# Editing a nanobody against RidA

The target was RidA, an enamine deaminase from Alteromonas. The site was a largely helical surface with neighbouring loops, mixing hydrophobic and polar side chains. The binder was a 121-residue nanobody.

Target sequence: MSVFAASGPVYFPKSSGAAYSKAVQVDNTLYISGLLGMGKGGFSDDFNTQMTQLMANLSSTLSDFNLTSADVFKCTVMIDDMANWAAFNKIYVSFFEPDRLPARSAFGSDGLPANALVELECLAYMPAKG

Starting nanobody: QVQLQESGGGLVQPGGSLRLSCAASGRTSGTVASSWFRQAPGKEREFVAVAFWGRTNAFYADSVQGRFTVSRDDAKNTVYLQMNSLKPEDTAVYYCAIHVATRDGIAVSYWGQGTQVTVSA

Co-folded model of the target and the binder:
């Protein structure tokens, strides 16, 4: 049986014409662009509020692809001030099943886009279209 | 589109308890999280708690950890904040929020109008 050659990456654009894709799919992996805790009115100055919004934004993005937190297998977190690590971690882990925590890298940064306090980049498993 | 109605606030003595309710109406499908915030007079709004749909664990601000508990009744579209061992410093207007997924990757947050909790010494 002849199957068309697998195409390269599938790019999912942002509606705003940003300088990056919302996500890119390569085979069974969805590469989600770094998310910020941006809300309708911008960023909260409170880390916990901004972190809550960030995880809600991740949930919203995953739902666009019919995915959930259970499909996320790797995240990279960038924190403007590592003093917020404990607060980050408490909200972060509450989003995932305790026995299905994604692989993770974390580090402090010298600032983030738009003066965000935290940014999160995740990879999710995306089953073959079928 | 989504309306939130908070209730359960009031006057209580230190050490007492209150249960706040936040009833949602309108198009709430796609809700991914609920949260509680509070604002005392002359202070900025403060995070209290968050719960994500599909998870049983919630996260709490350090100032309320062990005293406050979030729960929900999905059949009634209602989120609750159980507040125990109340202290004068818990006096504030309490706001609930729900966060609804959208197709552009930014969850929309809907806020209640607030309910006053007063803990009098």
């Amino acid at each position: 049986m002849s199957v068309f050659a697998a195409s390269g990456p599938v790019y999912f654009p942002k509606s705003s014409g940003a300088a990056y894709s919302k996500a890119v799919q390569v085979d069974n992996t969805l590469y989600i662009s770094g998310l910020l805790g941006m809300g309708k009115g911008g960023f909260s100055d409170d880390f916990n509020t901004q972190m809550t919004q960030l995880m809600a934004n991740l949930s919203s993005t995953l739902s666009d692809f019919n995915l959930t937190s259970a499909d996320v297998f790797k995240c990279t977190v960038m924190i403007d001030d590592m003093a917020n690590w404990a607060a980050f971690n408490k909200i972060y882990v509450s989003f995932f099943e305790p026995d299905r925590l994604p692989a993770r890298s974390a580090f402090g940064s010298d600032g983030l886009p738009a003066n965000a306090l935290v940014e999160l980049e995740c990879l999710a498993y995306m089953p073959a279209k079928g | 589109q989504v309306q939130l109605q908070e209730s359960g606030g009031g006057l209580v003595q230190p050490g007492g308890s209150l249960r706040l309710s936040c009833a949602a109406s309108g198009r709430t499908s796609g809700t991914v999280a609920s949260s509680w915030f509070r604002q005392a007079p002359g202070k900025e709004r403060e995070f209290v708690a968050v719960a994500f749909w599909g998870r049983t664990n919630a996260f709490y601000a350090d100032s309320v950890q062990g005293r406050f508990t979030v729960s929900r009744d999905d059949a009634k579209n209602t989120v609750y904040l159980q507040m125990n061992s109340l202290k004068p410093e818990d006096t504030a207007v309490y706001y609930c929020a729900i966060h609804v997924a959208t197709r552009d990757g930014i969850a929309v947050s809907y806020w209640g109008q607030g309910t006053q909790v007063t803990v009098s010494a």

Residues are numbered sequentially along each chain, not by an antibody scheme. All structures were modelled, and every binding outcome is a prediction drawn from them, not a measurement. Each variant was made from, and compared with, the baseline: the best design up to that point.

## 1. R55Q and T56P

These CDR2 edits left predicted affinity about the same, and neither was kept. Binder Arg55 had formed a salt bridge with target Glu97. Glutamine instead hydrogen-bonded to the target's Ser69 and the backbone of Phe95 and Glu97, perhaps an even trade. Neither threonine nor proline at binder position 56 made lasting contact.

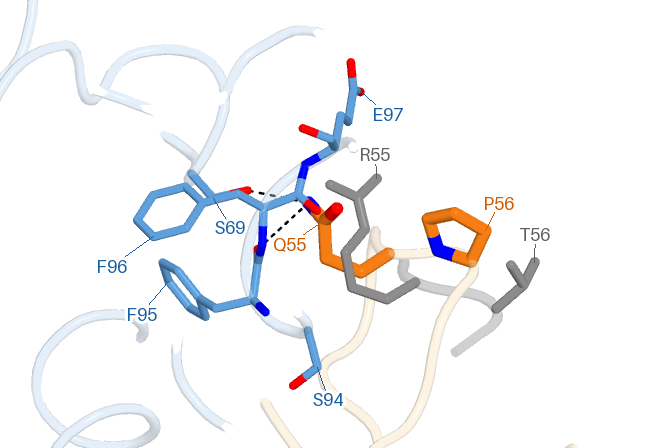
R55Q and T56P near target Ser69, Phe95 and Glu97, with old side chains gray, new ones orange and target residues blue. Only one of the repeated predictions is pictured each time, with dashes for its possible hydrogen bonds; the text goes by what most predictions agree on, which may be fewer bonds.

## 2. G105H

G105H, in CDR3, was expected to reduce affinity and was dropped. Glycine had only grazed the target around Ser60 and Thr61, whereas histidine reached target Lys22 and Leu35. The added contacts did not explain the loss; the loop may have needed glycine's flexibility.

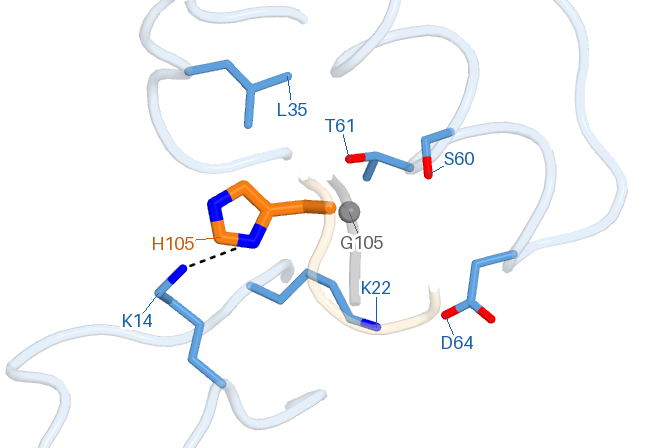
G105H with target Lys22, Leu35, Ser60 and Thr61.

## 3. F52T

With F52T in CDR2, the modelled interaction got weaker, so phenylalanine stayed. Its ring had rested against target Met55, Ile91 and Phe95. Threonine kept only Phe95, which binder Ala33 now also touched, and hydrogen-bonded to the backbone of target Ser94. A small polar side chain probably suited this hydrophobic patch poorly.

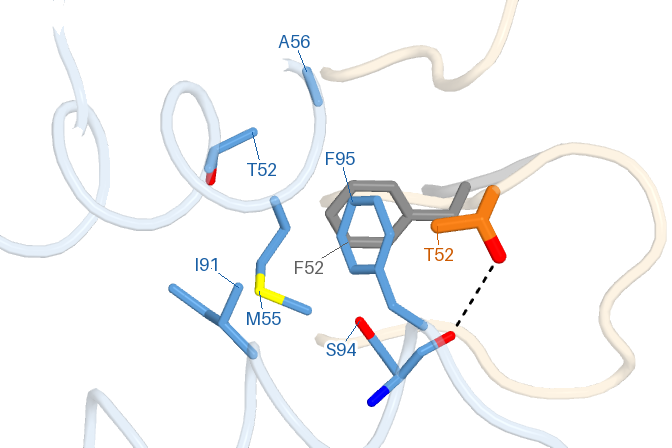
F52T beside target Met55, Ile91, Ser94 and Phe95.

## 4. H99Y and R103N

This CDR3 pair was predicted to boost binding and became the baseline. Binder His99 had touched target Ala56, while tyrosine also covered target Thr52 and Gln53. Binder Asn103 preserved arginine's backbone hydrogen bond to target Lys22, and binder Arg55 gained one to the backbone of target Phe96. The larger ring plausibly helped, though neither edit was tested alone.

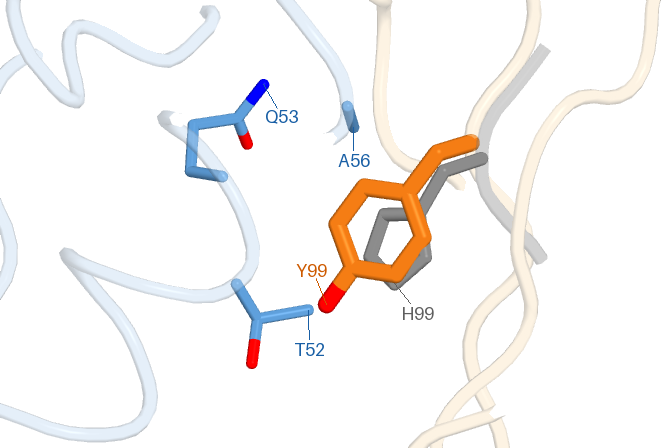
H99Y against target Thr52, Gln53 and Ala56.

## 5. F52V and I106T

The variant carrying F52V and I106T was less likely to bind, by the model, and was set aside. Valine retained target Phe95 but lost Met55 and Ile91, and threonine gave up isoleucine's contact with target Gly39. Despite new contacts elsewhere, binder Glu44 also came near the like-charged target Asp46. Any of these could have contributed.

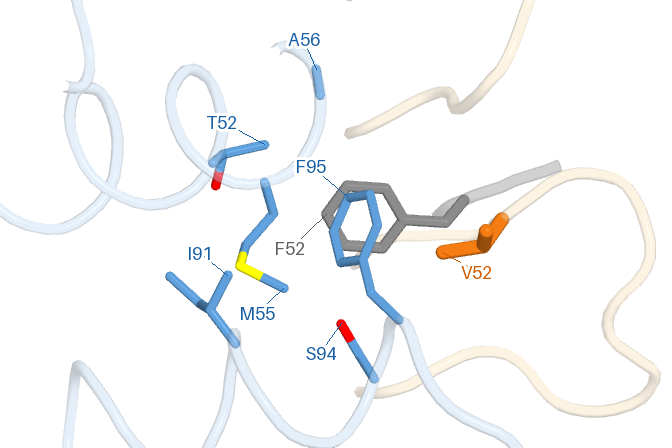
F52V with target Met55, Ile91 and Phe95.

## 6. R55Q, V108K and S109L

Together these edits were expected to enhance affinity, and all were carried forward. Binder Gln55 again exchanged the salt bridge for hydrogen bonds to target Ser69 and nearby backbone. In CDR3, Lys108 lay against target Lys40, which valine had only brushed, while Leu109 lost serine's faint contact with target Gln53. No single edit could be credited.

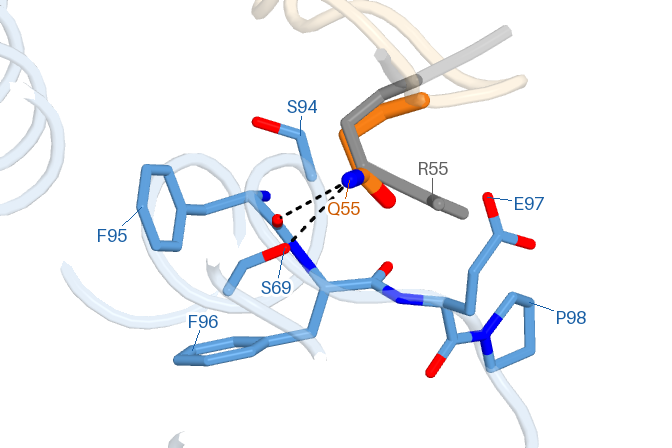
R55Q near target Ser69, Phe95, Phe96 and Glu97.

## 7. F52I and Q55I

Two isoleucines in CDR2 were predicted to diminish binding, leaving the baseline unchanged. Binder Ile52 kept target Phe95 but lost Thr52, Met55 and Ile91. Binder Ile55 still touched target Phe95 and Phe96, but its hydrocarbon side chain could not replace glutamine's hydrogen bonds. Either loss may have mattered.

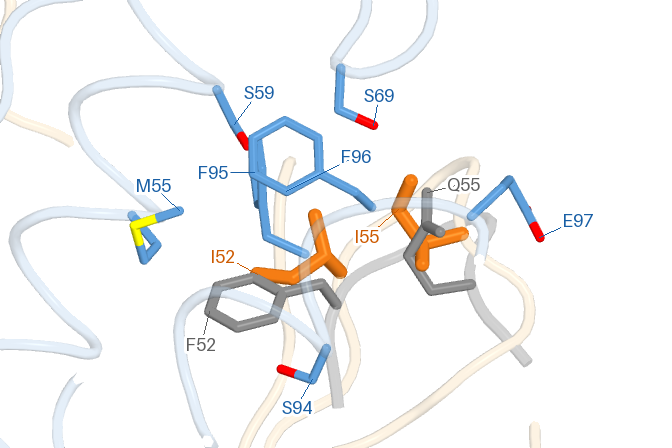
Q55I and F52I with target Met55, Ser69, Phe95 and Phe96.

## 8. N103S and K108E

The modelled interaction held steady with N103S and K108E, which were not adopted. Binder Ser103 made a backbone hydrogen bond to target Lys22, and binder Glu108 added a salt bridge with target Lys40. Opposite charges can yield little when exposed to water, which may have applied here.

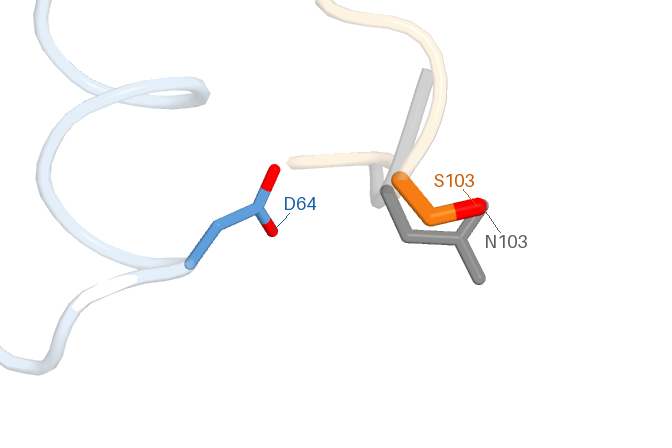
N103S near target Asp64.

## 9. F52T and A107N

This variant was far less likely to bind, by the model, and was discarded. It could not be placed reliably, so its contacts were unknown. In the baseline, binder Ala107 sat against target Ala56, its backbone hydrogen-bonded to target Gln53 and Asn57. Asparagine may have crowded that close approach, compounding the loss of binder Phe52.

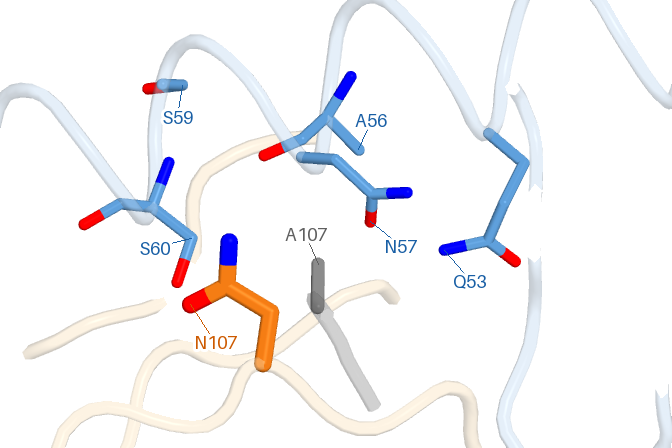
A107N laid onto the baseline's pose, with target Gln53, Ala56 and Asn57.

## 10. F52I and Y99E

Predicted affinity fell sharply with F52I and Y99E, and the baseline stood. The model found no trustworthy binding arrangement. Both replaced rings had touched target Thr52 and its neighbours, so removing them together, while introducing a charge, may have undermined the middle of the interface.

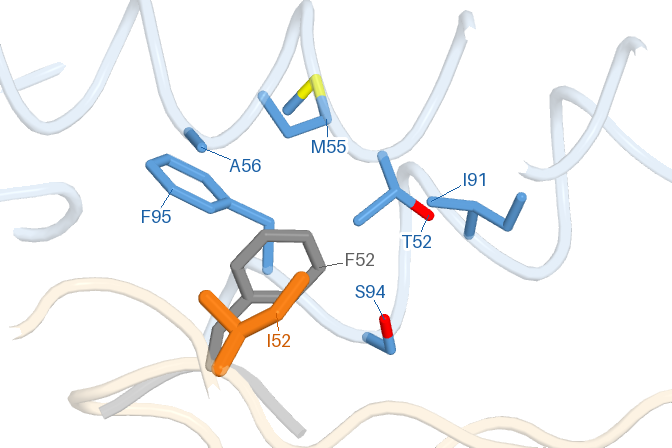
F52I laid onto the baseline's pose, with target Thr52, Met55, Ile91 and Phe95.

## 11. G54I, F59W and Y99W

These larger side chains were expected to reduce affinity and were not kept. In CDR2, Ile54 reached target Thr68, while Trp59 retained target Lys90 but lost phenylalanine's contacts with Asn48 and Ile91. Binder Trp99 preserved tyrosine's contacts and hydrogen-bonded to target Gln53. The lost contacts, or a stiffer CDR2 without glycine, were plausible causes.

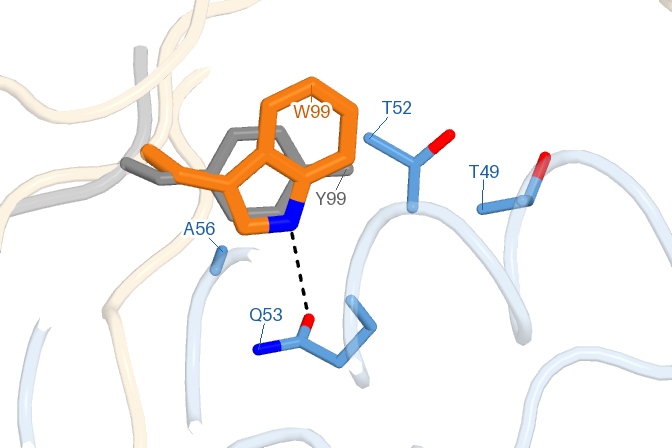
Y99W with target Thr49, Thr52, Gln53 and Ala56.

## 12. A58S and Y99W

A58S with Y99W made little difference to predicted binding, so the baseline remained. Binder Ser58, like alanine, only skimmed target Ser94. Tryptophan again hydrogen-bonded to target Gln53. Its apparent tolerance here suggested that the previous variant's loss came from G54I, F59W or both.

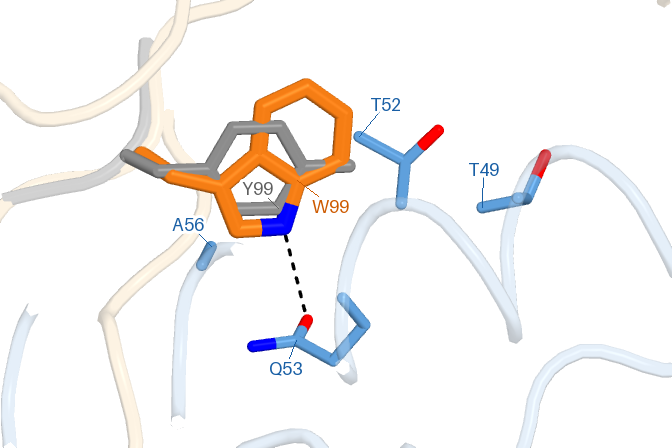
Y99W beside target Thr52, Gln53 and Ala56.

## 13. F52P and I106M

By the model, this variant was about as likely to bind as the baseline, which it did not replace. Proline touched target Ser94 and Phe95 but lost Thr52, Met55 and Ile91, while binder Ala33 and Val50 closed in on Phe95. Methionine kept target Met38 and Gly39 but lost Lys40, as did binder Asp104. The contacts did not readily explain this tolerance, though repacking around target Phe95 may have compensated.

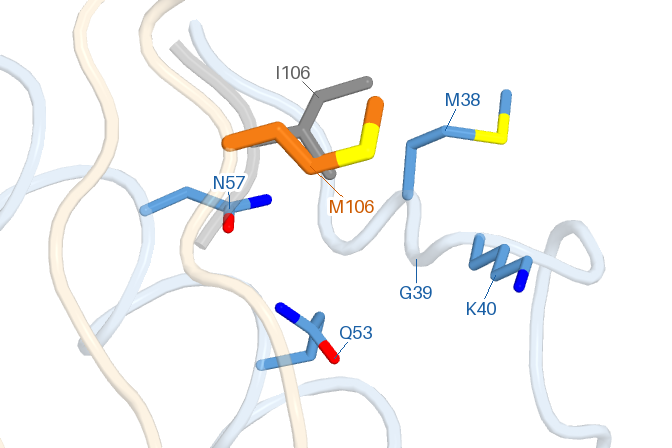
I106M with target Met38, Gly39 and Lys40.

## 14. N103S

N103S alone left expected affinity essentially unchanged and was not retained. Both side chains sat at the fringe of the interface, scarcely meeting target Lys22 and Asp64, which probably explained the indifference.

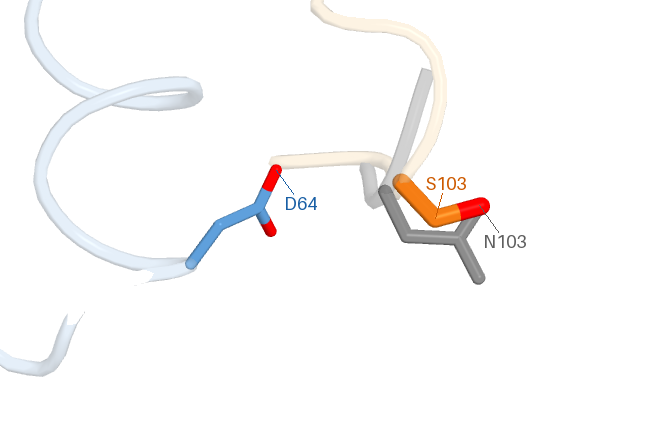
N103S beside target Asp64.

## 15. T56P

With T56P alone, the modelled interaction got stronger, giving a new baseline. Threonine had made no stable contact, whereas proline rested against target Pro98 and may also have steadied CDR2. The same edit had made no such contact in the first variant, so its value seemed to depend on the surrounding sequence.

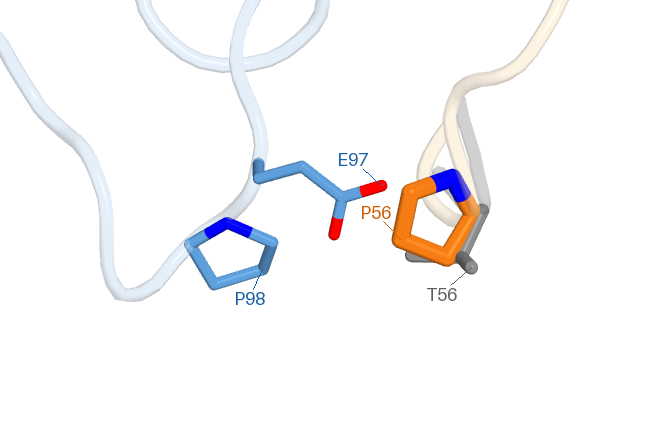
T56P near target Glu97 and Pro98.

## 16. F52W

F52W was predicted neither to boost nor to diminish binding, and phenylalanine was retained. Tryptophan kept target Thr52, Met55 and Phe95, added Ala56 and hydrogen-bonded to Ser94. However, it lost target Ile91, and binder Pro56 lost target Pro98, so gains and losses may have cancelled.

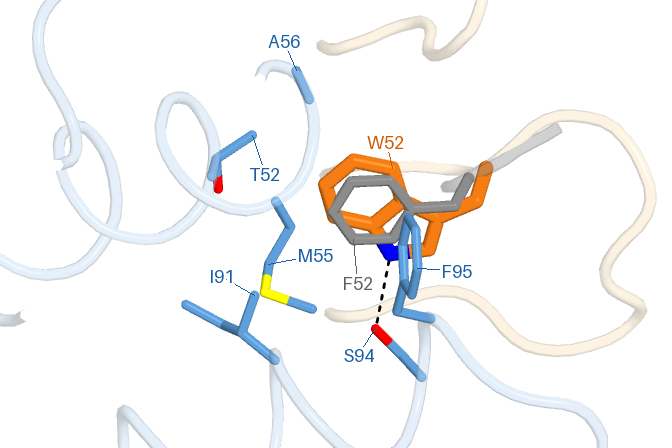
F52W with target Thr52, Met55, Ala56, Ile91, Ser94 and Phe95.

## The final design

The best design was variant 15, carrying R55Q, T56P, H99Y, R103N, V108K and S109L. It was predicted to bind far better than the starting nanobody, with a confidently modelled interface.

Final nanobody: QVQLQESGGGLVQPGGSLRLSCAASGRTSGTVASSWFRQAPGKEREFVAVAFWGQPNAFYADSVQGRFTVSRDDAKNTVYLQMNSLKPEDTAVYYCAIYVATNDGIAKLYWGQGTQVTVSA

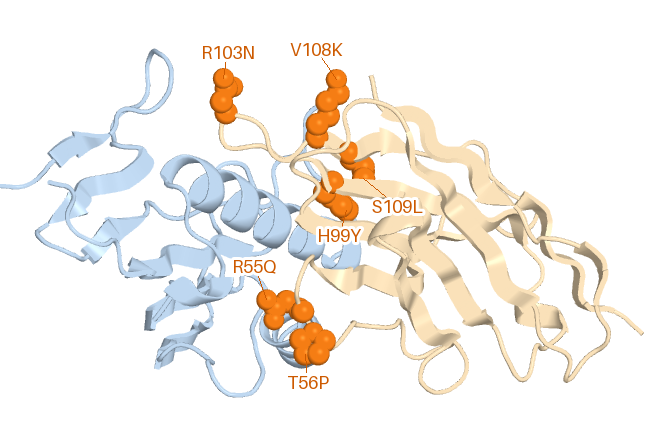
The whole final complex, target pale blue and binder pale orange, with side chains that differ from the start as orange spheres.

## What this target wants

The predictions favored aromatic rings across the target's helices: binder Phe52 on target Met55, Ile91 and Phe95; binder Phe59 on target Asn48, Lys90 and Ile91; and binder Tyr99 on target Thr52, Gln53 and Ala56. Tryptophan appeared acceptable at binder positions 52 and 99, as did proline at 52 alongside I106M.

In CDR2, they favored a polar residue at 55, able to bond near target Glu97, followed by proline against target Pro98. In CDR3, the best design kept Gly105, a hydrophobic residue at 106 and a small Ala107 whose backbone met target Gln53 and Asn57. Binder positions 103 and 108 looked permissive.

The predictions argued against histidine at binder position 105 and threonine at 52. Valine or isoleucine at 52, isoleucine at 54 or 55, tryptophan at 59, glutamate at 99, threonine at 106 and asparagine at 107 also fared poorly, but only in combinations that left individual blame uncertain.